Q: What chemical problem does this site pose?

A: The target, a bacterial type II toxin of the RelE/ParE family, offers a mostly helical surface where hydrophobic side chains lie among acidic and basic ones. A binder has to cover the greasy parts while accommodating charges of both signs. Every structure and effect on binding discussed here comes from computation rather than experiment.

Q: The target sequence is: MSLPVRTTRESDEQIRQIDDWWRTNRPTAPDLFLHELTTAFEIIGDAPYIGRAYRRSPIPATRRFLLAACRYHVYYVPQTSDVIVLAVWHARRGAGPPLRVS

The starting nanobody is: QVQLVESGGGLVQVGGSLRLSCVVSGSVSFPALMGWYRQAPGKRREMVADIRIFDTINYAGSVKGRFTISRDNAKKTSYLQMNNVKPEDTGVYYCRLLAPKSYWGQGTQVTVSS

Predicted starting complex, target first:
Amino acid sequence: MSLPVRTTRESDEQIRQIDDWWRTNRPTAPDLFLHELTTAFEIIGDAPYIGRAYRRSPIPATRRFLLAACRYHVYYVPQTSDVIVLAVWHARRGAGPPLRVS
Amino acid sequence: QVQLVESGGGLVQVGGSLRLSCVVSGSVSFPALMGWYRQAPGKRREMVADIRIFDTINYAGSVKGRFTISRDNAKKTSYLQMNNVKPEDTGVYYCRLLAPKSYWGQGTQVTVSS
């Protein structure tokens, strides 16, 4: 059974900003980010532990999934009844995303 | 099997209004984008309007203020309200769904006459 995938206010804003940037700056493939993101949500919902453990997070059980073409990571936490997406962050941005407890 | 069926196209006078509908049949997961595109003869297909994840709406500059995109999730239907139409709005209008695969309708003709 696939788990529902939920986002936070913070990850929603990151997603909106990245999608807007992608639409504006990659007009030959304006929807690539959304396509990869929602494919990843489907995968993560079906197999919540498929991402790699991300041990730098202050939140236990944080995992990281690569969007291979657009080069972003989805940071998320599997829970009993859902999956929470904490951040979406460019893979080459050296300081990881600003993750917080609570 | 996912299918998109457009309706509501036809002949409309300059300055008039027309409402297009797109009904989605079948099951989809994670719809990220529901949109409308158009193609005039001899031209490339262009985006007209879309509703993206978290209900973000975008319009082509040529239709802002005249067209409105909306949806009814219970009916699995997207709408394009076309007001104050111009001759350059003539073309075949296609609806598109990204969920995660990209699906297209067969298109509906809109012809703006003077």

How do they meet?

A: With both chains numbered sequentially, rather than by an antibody scheme, the binder's CDR1 lies against target Leu34, Thr38 and Phe41. CDR2 reaches from Asp12 to Leu34, and CDR3 sits by Asp31, His35 and Thr39.

Q: What happens in the mutant with A32L, L33F and T56D?

A: It is predicted to be strongly deleterious, with no reliable binding pose. Originally, binder Ala32 rests on target Leu34 and Thr38, while Leu33 grazes Asp31 and Thr56 grazes Arg16. Larger CDR1 side chains may crowd the helix, but no single replacement can be blamed.

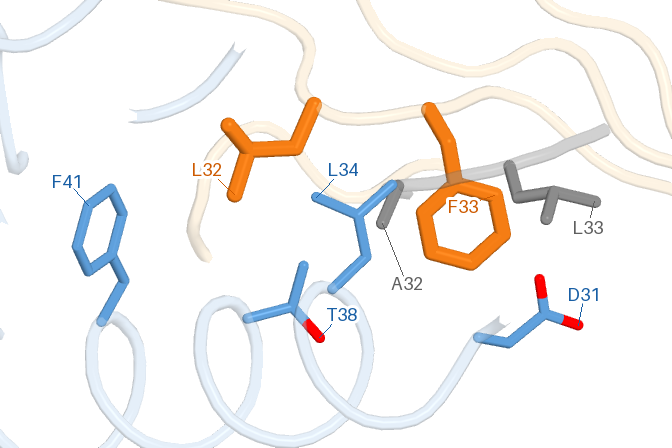
A32L and L33F near target Asp31, Leu34, Thr38 and Phe41, with old side chains gray, new ones orange and target residues blue. Throughout, dashed lines are the polar contacts of just the one model drawn; some don't hold up in repeat predictions, and the text doesn't count them.

Q: What about R96N in CDR3?

A: The modelled interaction gets much weaker. Binder Arg96 forms a salt bridge with target Asp31, and the mutant has no dependable pose. Asparagine is shorter and neutral, so losing that charge pair is the likely cause.

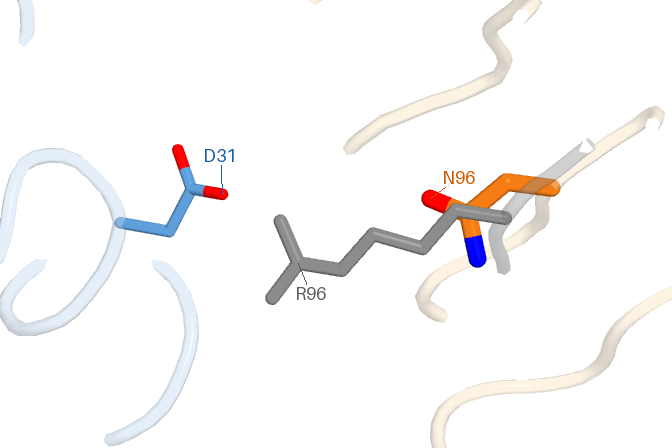
R96N beside target Asp31.

Q: And A32G alone?

A: It is computed to be highly unfavorable, leaving the complex poorly defined. Glycine removes the methyl group that touches target Leu34 and Thr38 and frees the backbone. Either could unsettle CDR1 in this version of the binder.

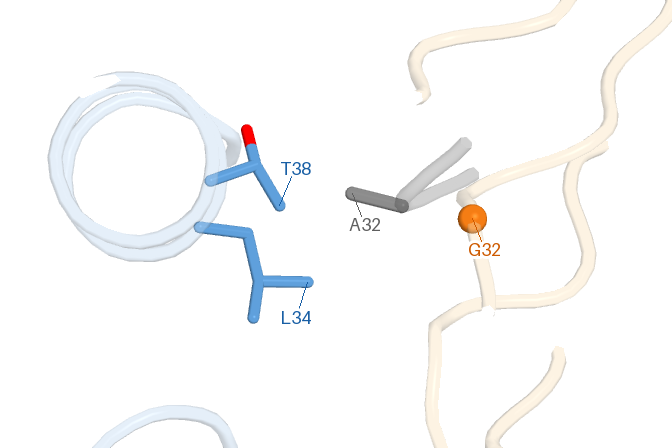
A32G beside target Leu34 and Thr38.

Q: How does I53Q fare in CDR2?

A: It is predicted to be very deleterious. Binder Ile53 lies against target Leu34, whereas the mutant finds no convincing placement. A polar amide is probably a poor substitute for hydrocarbon on this greasy patch.

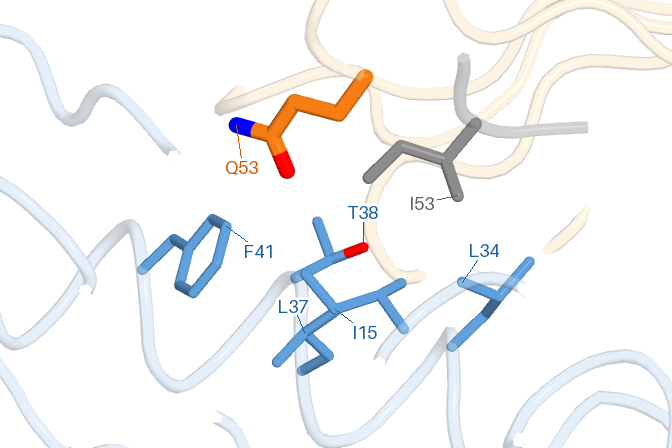
I53Q among target Ile15, Leu34, Leu37, Thr38 and Phe41.

Q: What if A32G is combined with R52Y and F54S?

A: The modelled interaction is far weaker, with no trustworthy pose. Binder Arg52 normally makes salt bridges to target Asp19 and Asp31, and Phe54 covers Asp12, Ile15 and Arg16. Tyrosine lacks the charge and serine the bulk, but A32G is already damaging alone, so their own costs are unknown.

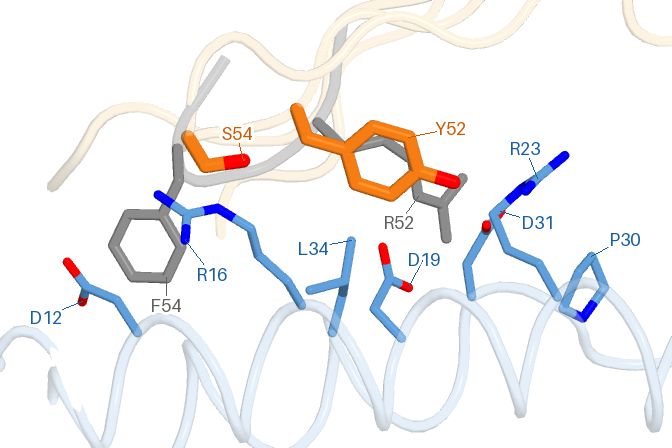
R52Y and F54S, laid onto the earlier design's pose, near target Asp12, Arg16, Asp19, Asp31 and Leu34.

Q: What does T56V do?

A: It is predicted to be beneficial, and this mutant becomes the best design so far. In CDR2, Thr56 only brushes target Arg16, while Val56 packs against it. Valine keeps the branched shape but trades a hydroxyl for a methyl, which plausibly suits the hydrocarbon stretch of arginine's side chain.

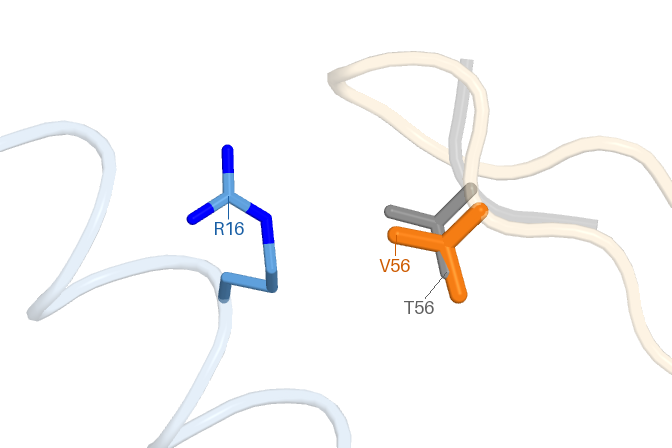
T56V beside target Arg16.

Q: With Val56 in place, what about P100A?

A: It is predicted to be neutral and is not kept. In CDR3, Pro100 contacts target Thr38, Thr39 and Glu42. The mutant instead makes backbone hydrogen bonds from Ala100 to target His35 and from Ala99 to Thr38, while binder Leu98 leaves target Leu34. Gains and losses appear to cancel.

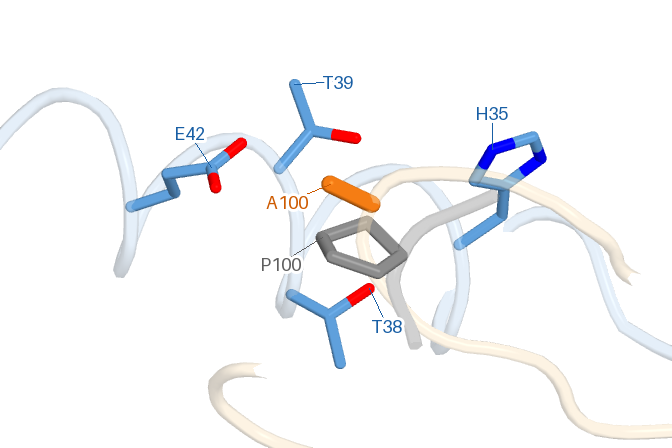
P100A near target His35, Thr38, Thr39 and Glu42.

Q: And F30N in CDR1?

A: The modelled interaction gets weaker. The ring of binder Phe30 spreads over target Val5, Thr38, Phe41 and Glu42, but Asn30 holds no lasting contact. In this setting, the small amide seems to give up that coverage without compensation.

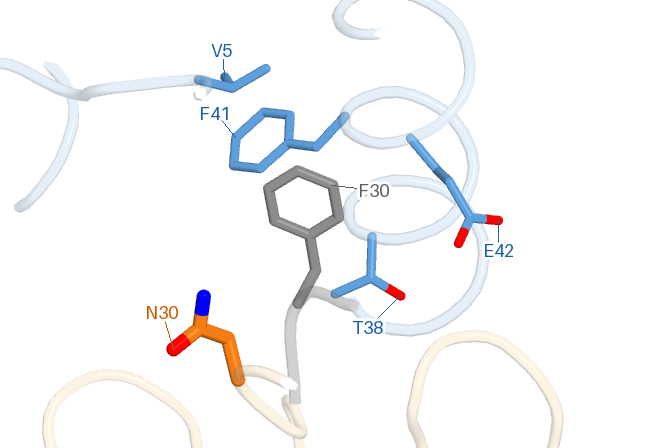
F30N near target Val5, Thr38, Phe41 and Glu42.

Q: What about F30N, A32G and P100A together?

A: The combination is computed to be favorable, and all three are carried forward in the best design so far. Binder Asn30 now meets target Phe41, Gly32 only skims Leu34 and Thr38, and binder Leu33 gains packing on Leu34. In CDR3, the Ala100 backbone hydrogen-bonds to target His35 and Thr39, and the Ala99 backbone to Thr38.

None of these replacements is predicted to help alone, although A32G was tested before Val56 was present. Perhaps smaller residues let both loops settle against the helix together. The credit belongs to the set.

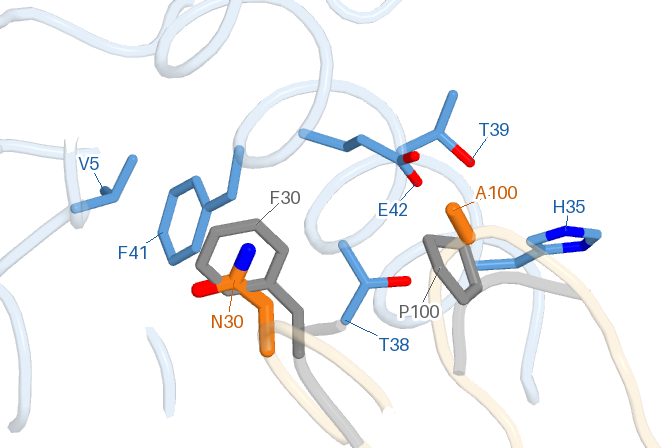
P100A and F30N near target Val5, His35, Thr38, Thr39, Phe41 and Glu42.

Q: What follows from adding S102D?

A: The modelled interaction gets stronger, so Asp102 joins the best design so far. Neither serine nor aspartate at this CDR3 position touches the target consistently, so contacts do not explain the gain. An effect on loop shape or overall charge is possible.

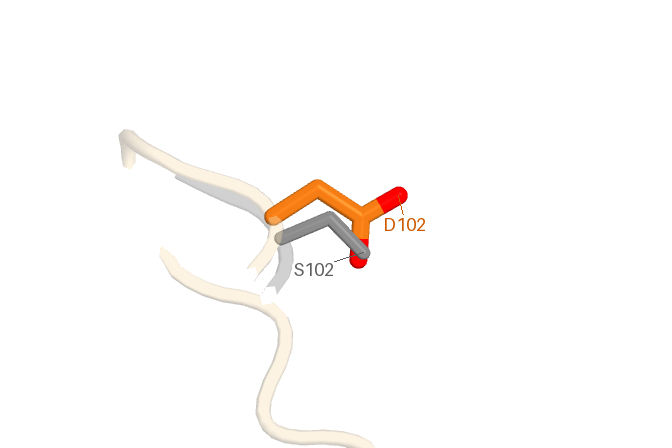
S102D, with no target residue close enough to be drawn.

Q: How about N30D?

A: It is predicted to be deleterious. Binder Asn30 rests on target Phe41, while Asp30 merely grazes Thr38, although binder Phe54 regains contact with target Arg16. The two side chains are similar in size, which suggests that negative charge is unwelcome near target Phe41 and Glu42.

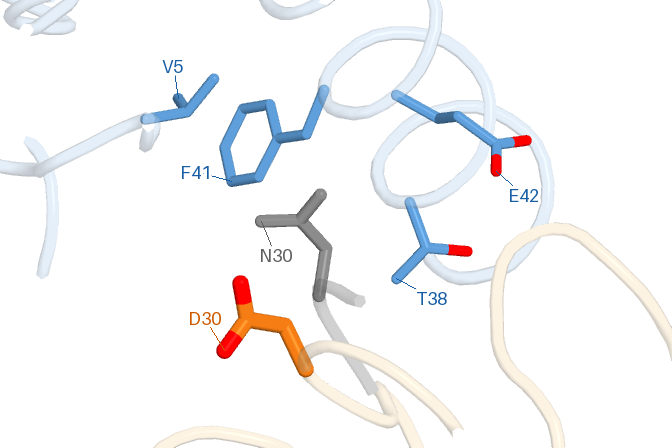
N30D near target Val5, Thr38, Phe41 and Glu42.

Q: And G32R?

A: It is computed to be strongly unfavorable. Binder Arg32 reaches target Leu34, Thr38 and Phe41, touching more than glycine does, and Phe54 picks up target Arg16. However, binder Asn30 loses Phe41, Leu33 loses Leu34, and Ala99 loses its hydrogen bond to Thr38. The long side chain seems to make its contacts by displacing its neighbors.

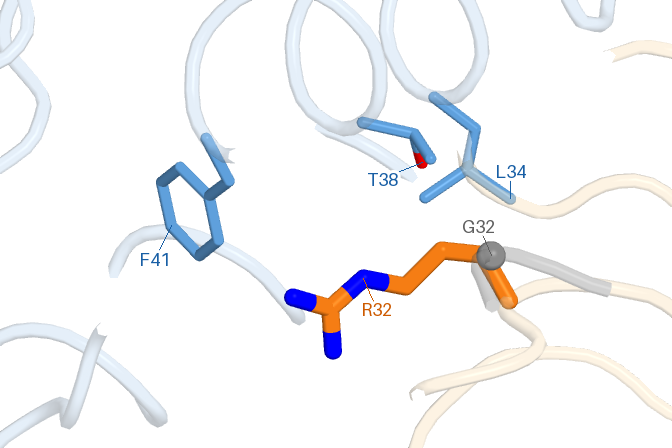
G32R against target Leu34, Thr38 and Phe41.

Q: What happens with L33E, F54S and L98P?

A: The modelled interaction weakens greatly, and no pose can be trusted. Beforehand, binder Leu33 contacts target Leu34, Phe54 contacts Asp12 and Ile15, and Leu98 contacts His35. The mutant changes packing residues in every CDR, adds an acid near target Asp31 and constrains the CDR3 backbone. Any of these could contribute.

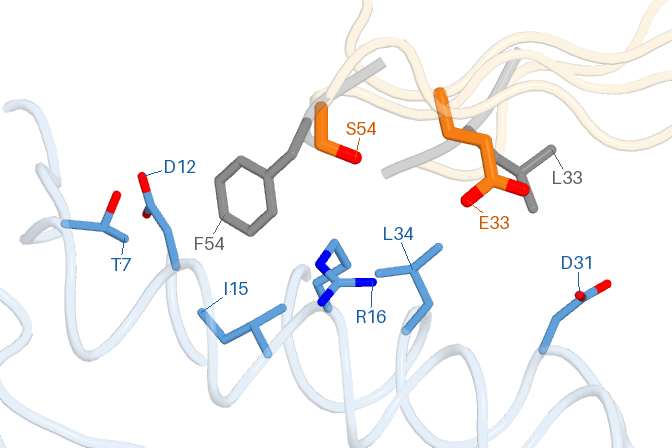
F54S and L33E, laid onto the earlier design's pose, near target Asp12, Ile15, Asp31 and Leu34.

Q: And R52Q, F54I and N58K?

A: This mutant is predicted to be severely deleterious, with its placement uncertain. Gln52 cannot reproduce the salt bridges from binder Arg52 to target Asp19 and Asp31, and Ile54 lacks the ring that covers target Ile15. Binder Asn58 hydrogen-bonds to target Arg23, which lysine might repel. These effects cannot be separated.

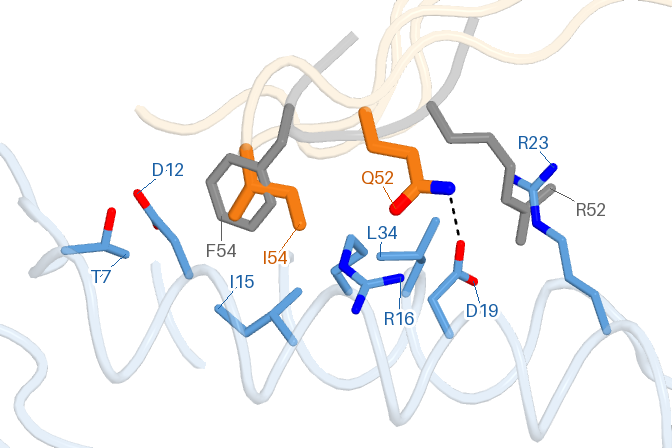
R52Q and F54I near target Asp12, Ile15, Asp19, Arg23 and Leu34.

Q: What about N30S, P31G and G32V?

A: Together they are computed to be unfavorable. Binder Val32 packs against target Leu34 and Thr38, but Ser30 and Gly31 give up their predecessors' contact with Phe41 and light touch on Thr38. Binder Leu33 shifts from target Leu34 to Asp31, and Ala100 loses its hydrogen bond to His35. New contacts from binder Phe54 to Arg16 and Leu98 to Leu34 apparently do not repay this rearrangement.

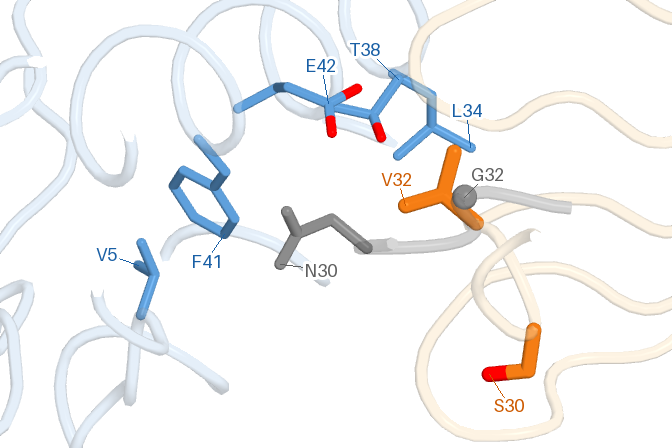
G32V and N30S near target Val5, Leu34, Thr38, Phe41 and Glu42.

Q: What does L98N do?

A: The modelled interaction gets much weaker. Binder Leu98 lies against target His35. Asn98 hydrogen-bonds to that histidine instead, while the Ala100 backbone loses its own bond to it. The mutant therefore seems to exchange one hydrogen bond for another while sacrificing nonpolar packing.

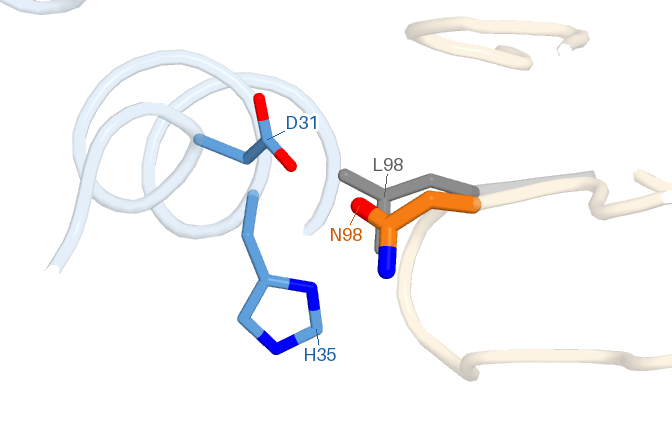
L98N near target Asp31 and His35.

Q: Which design is best overall?

A: The one carrying F30N, A32G, T56V, P100A and S102D. Its predicted interaction is far stronger than the starting design's, and its interface is modelled with confidence.

Its sequence is: QVQLVESGGGLVQVGGSLRLSCVVSGSVSNPGLMGWYRQAPGKRREMVADIRIFDVINYAGSVKGRFTISRDNAKKTSYLQMNNVKPEDTGVYYCRLLAAKDYWGQGTQVTVSS

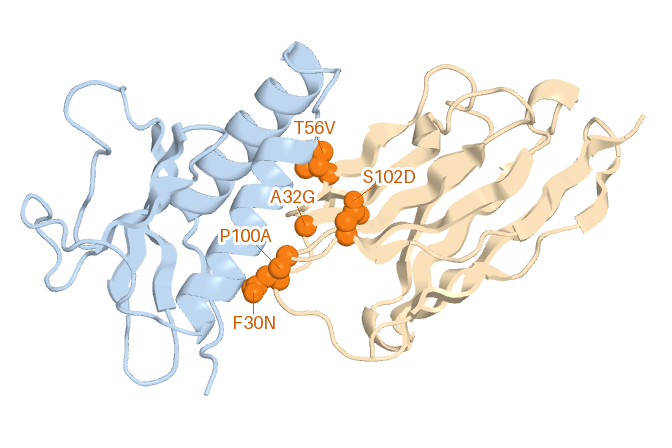
The final complex, with the target pale blue, the binder pale orange and side chains that differ from the start as orange spheres.

Q: What does this target want from a binder?

A: The predictions favor arginine at binder position 96 to pair with target Asp31, and hydrophobic side chains at 53 for Ile15 and Leu34, at 56 for Arg16, and at 98 for His35. Binder Arg52, Phe54, Asn58 and Leu33 also carry the modelled interface, though they are only ever changed in groups.

Along the target helix from Leu34 to Glu42, the predictions favor binder Asn30, Gly32 and Ala100 as a set, with the CDR3 backbone hydrogen-bonding to His35 and Thr38. Asp102 is favored without any steady contact. They disfavor an acid at 30, a bulky residue at 32, polar amides at 53 or 98, and losing the charge at 96. A new contact is best judged by what it displaces, and a replacement by the residues around it.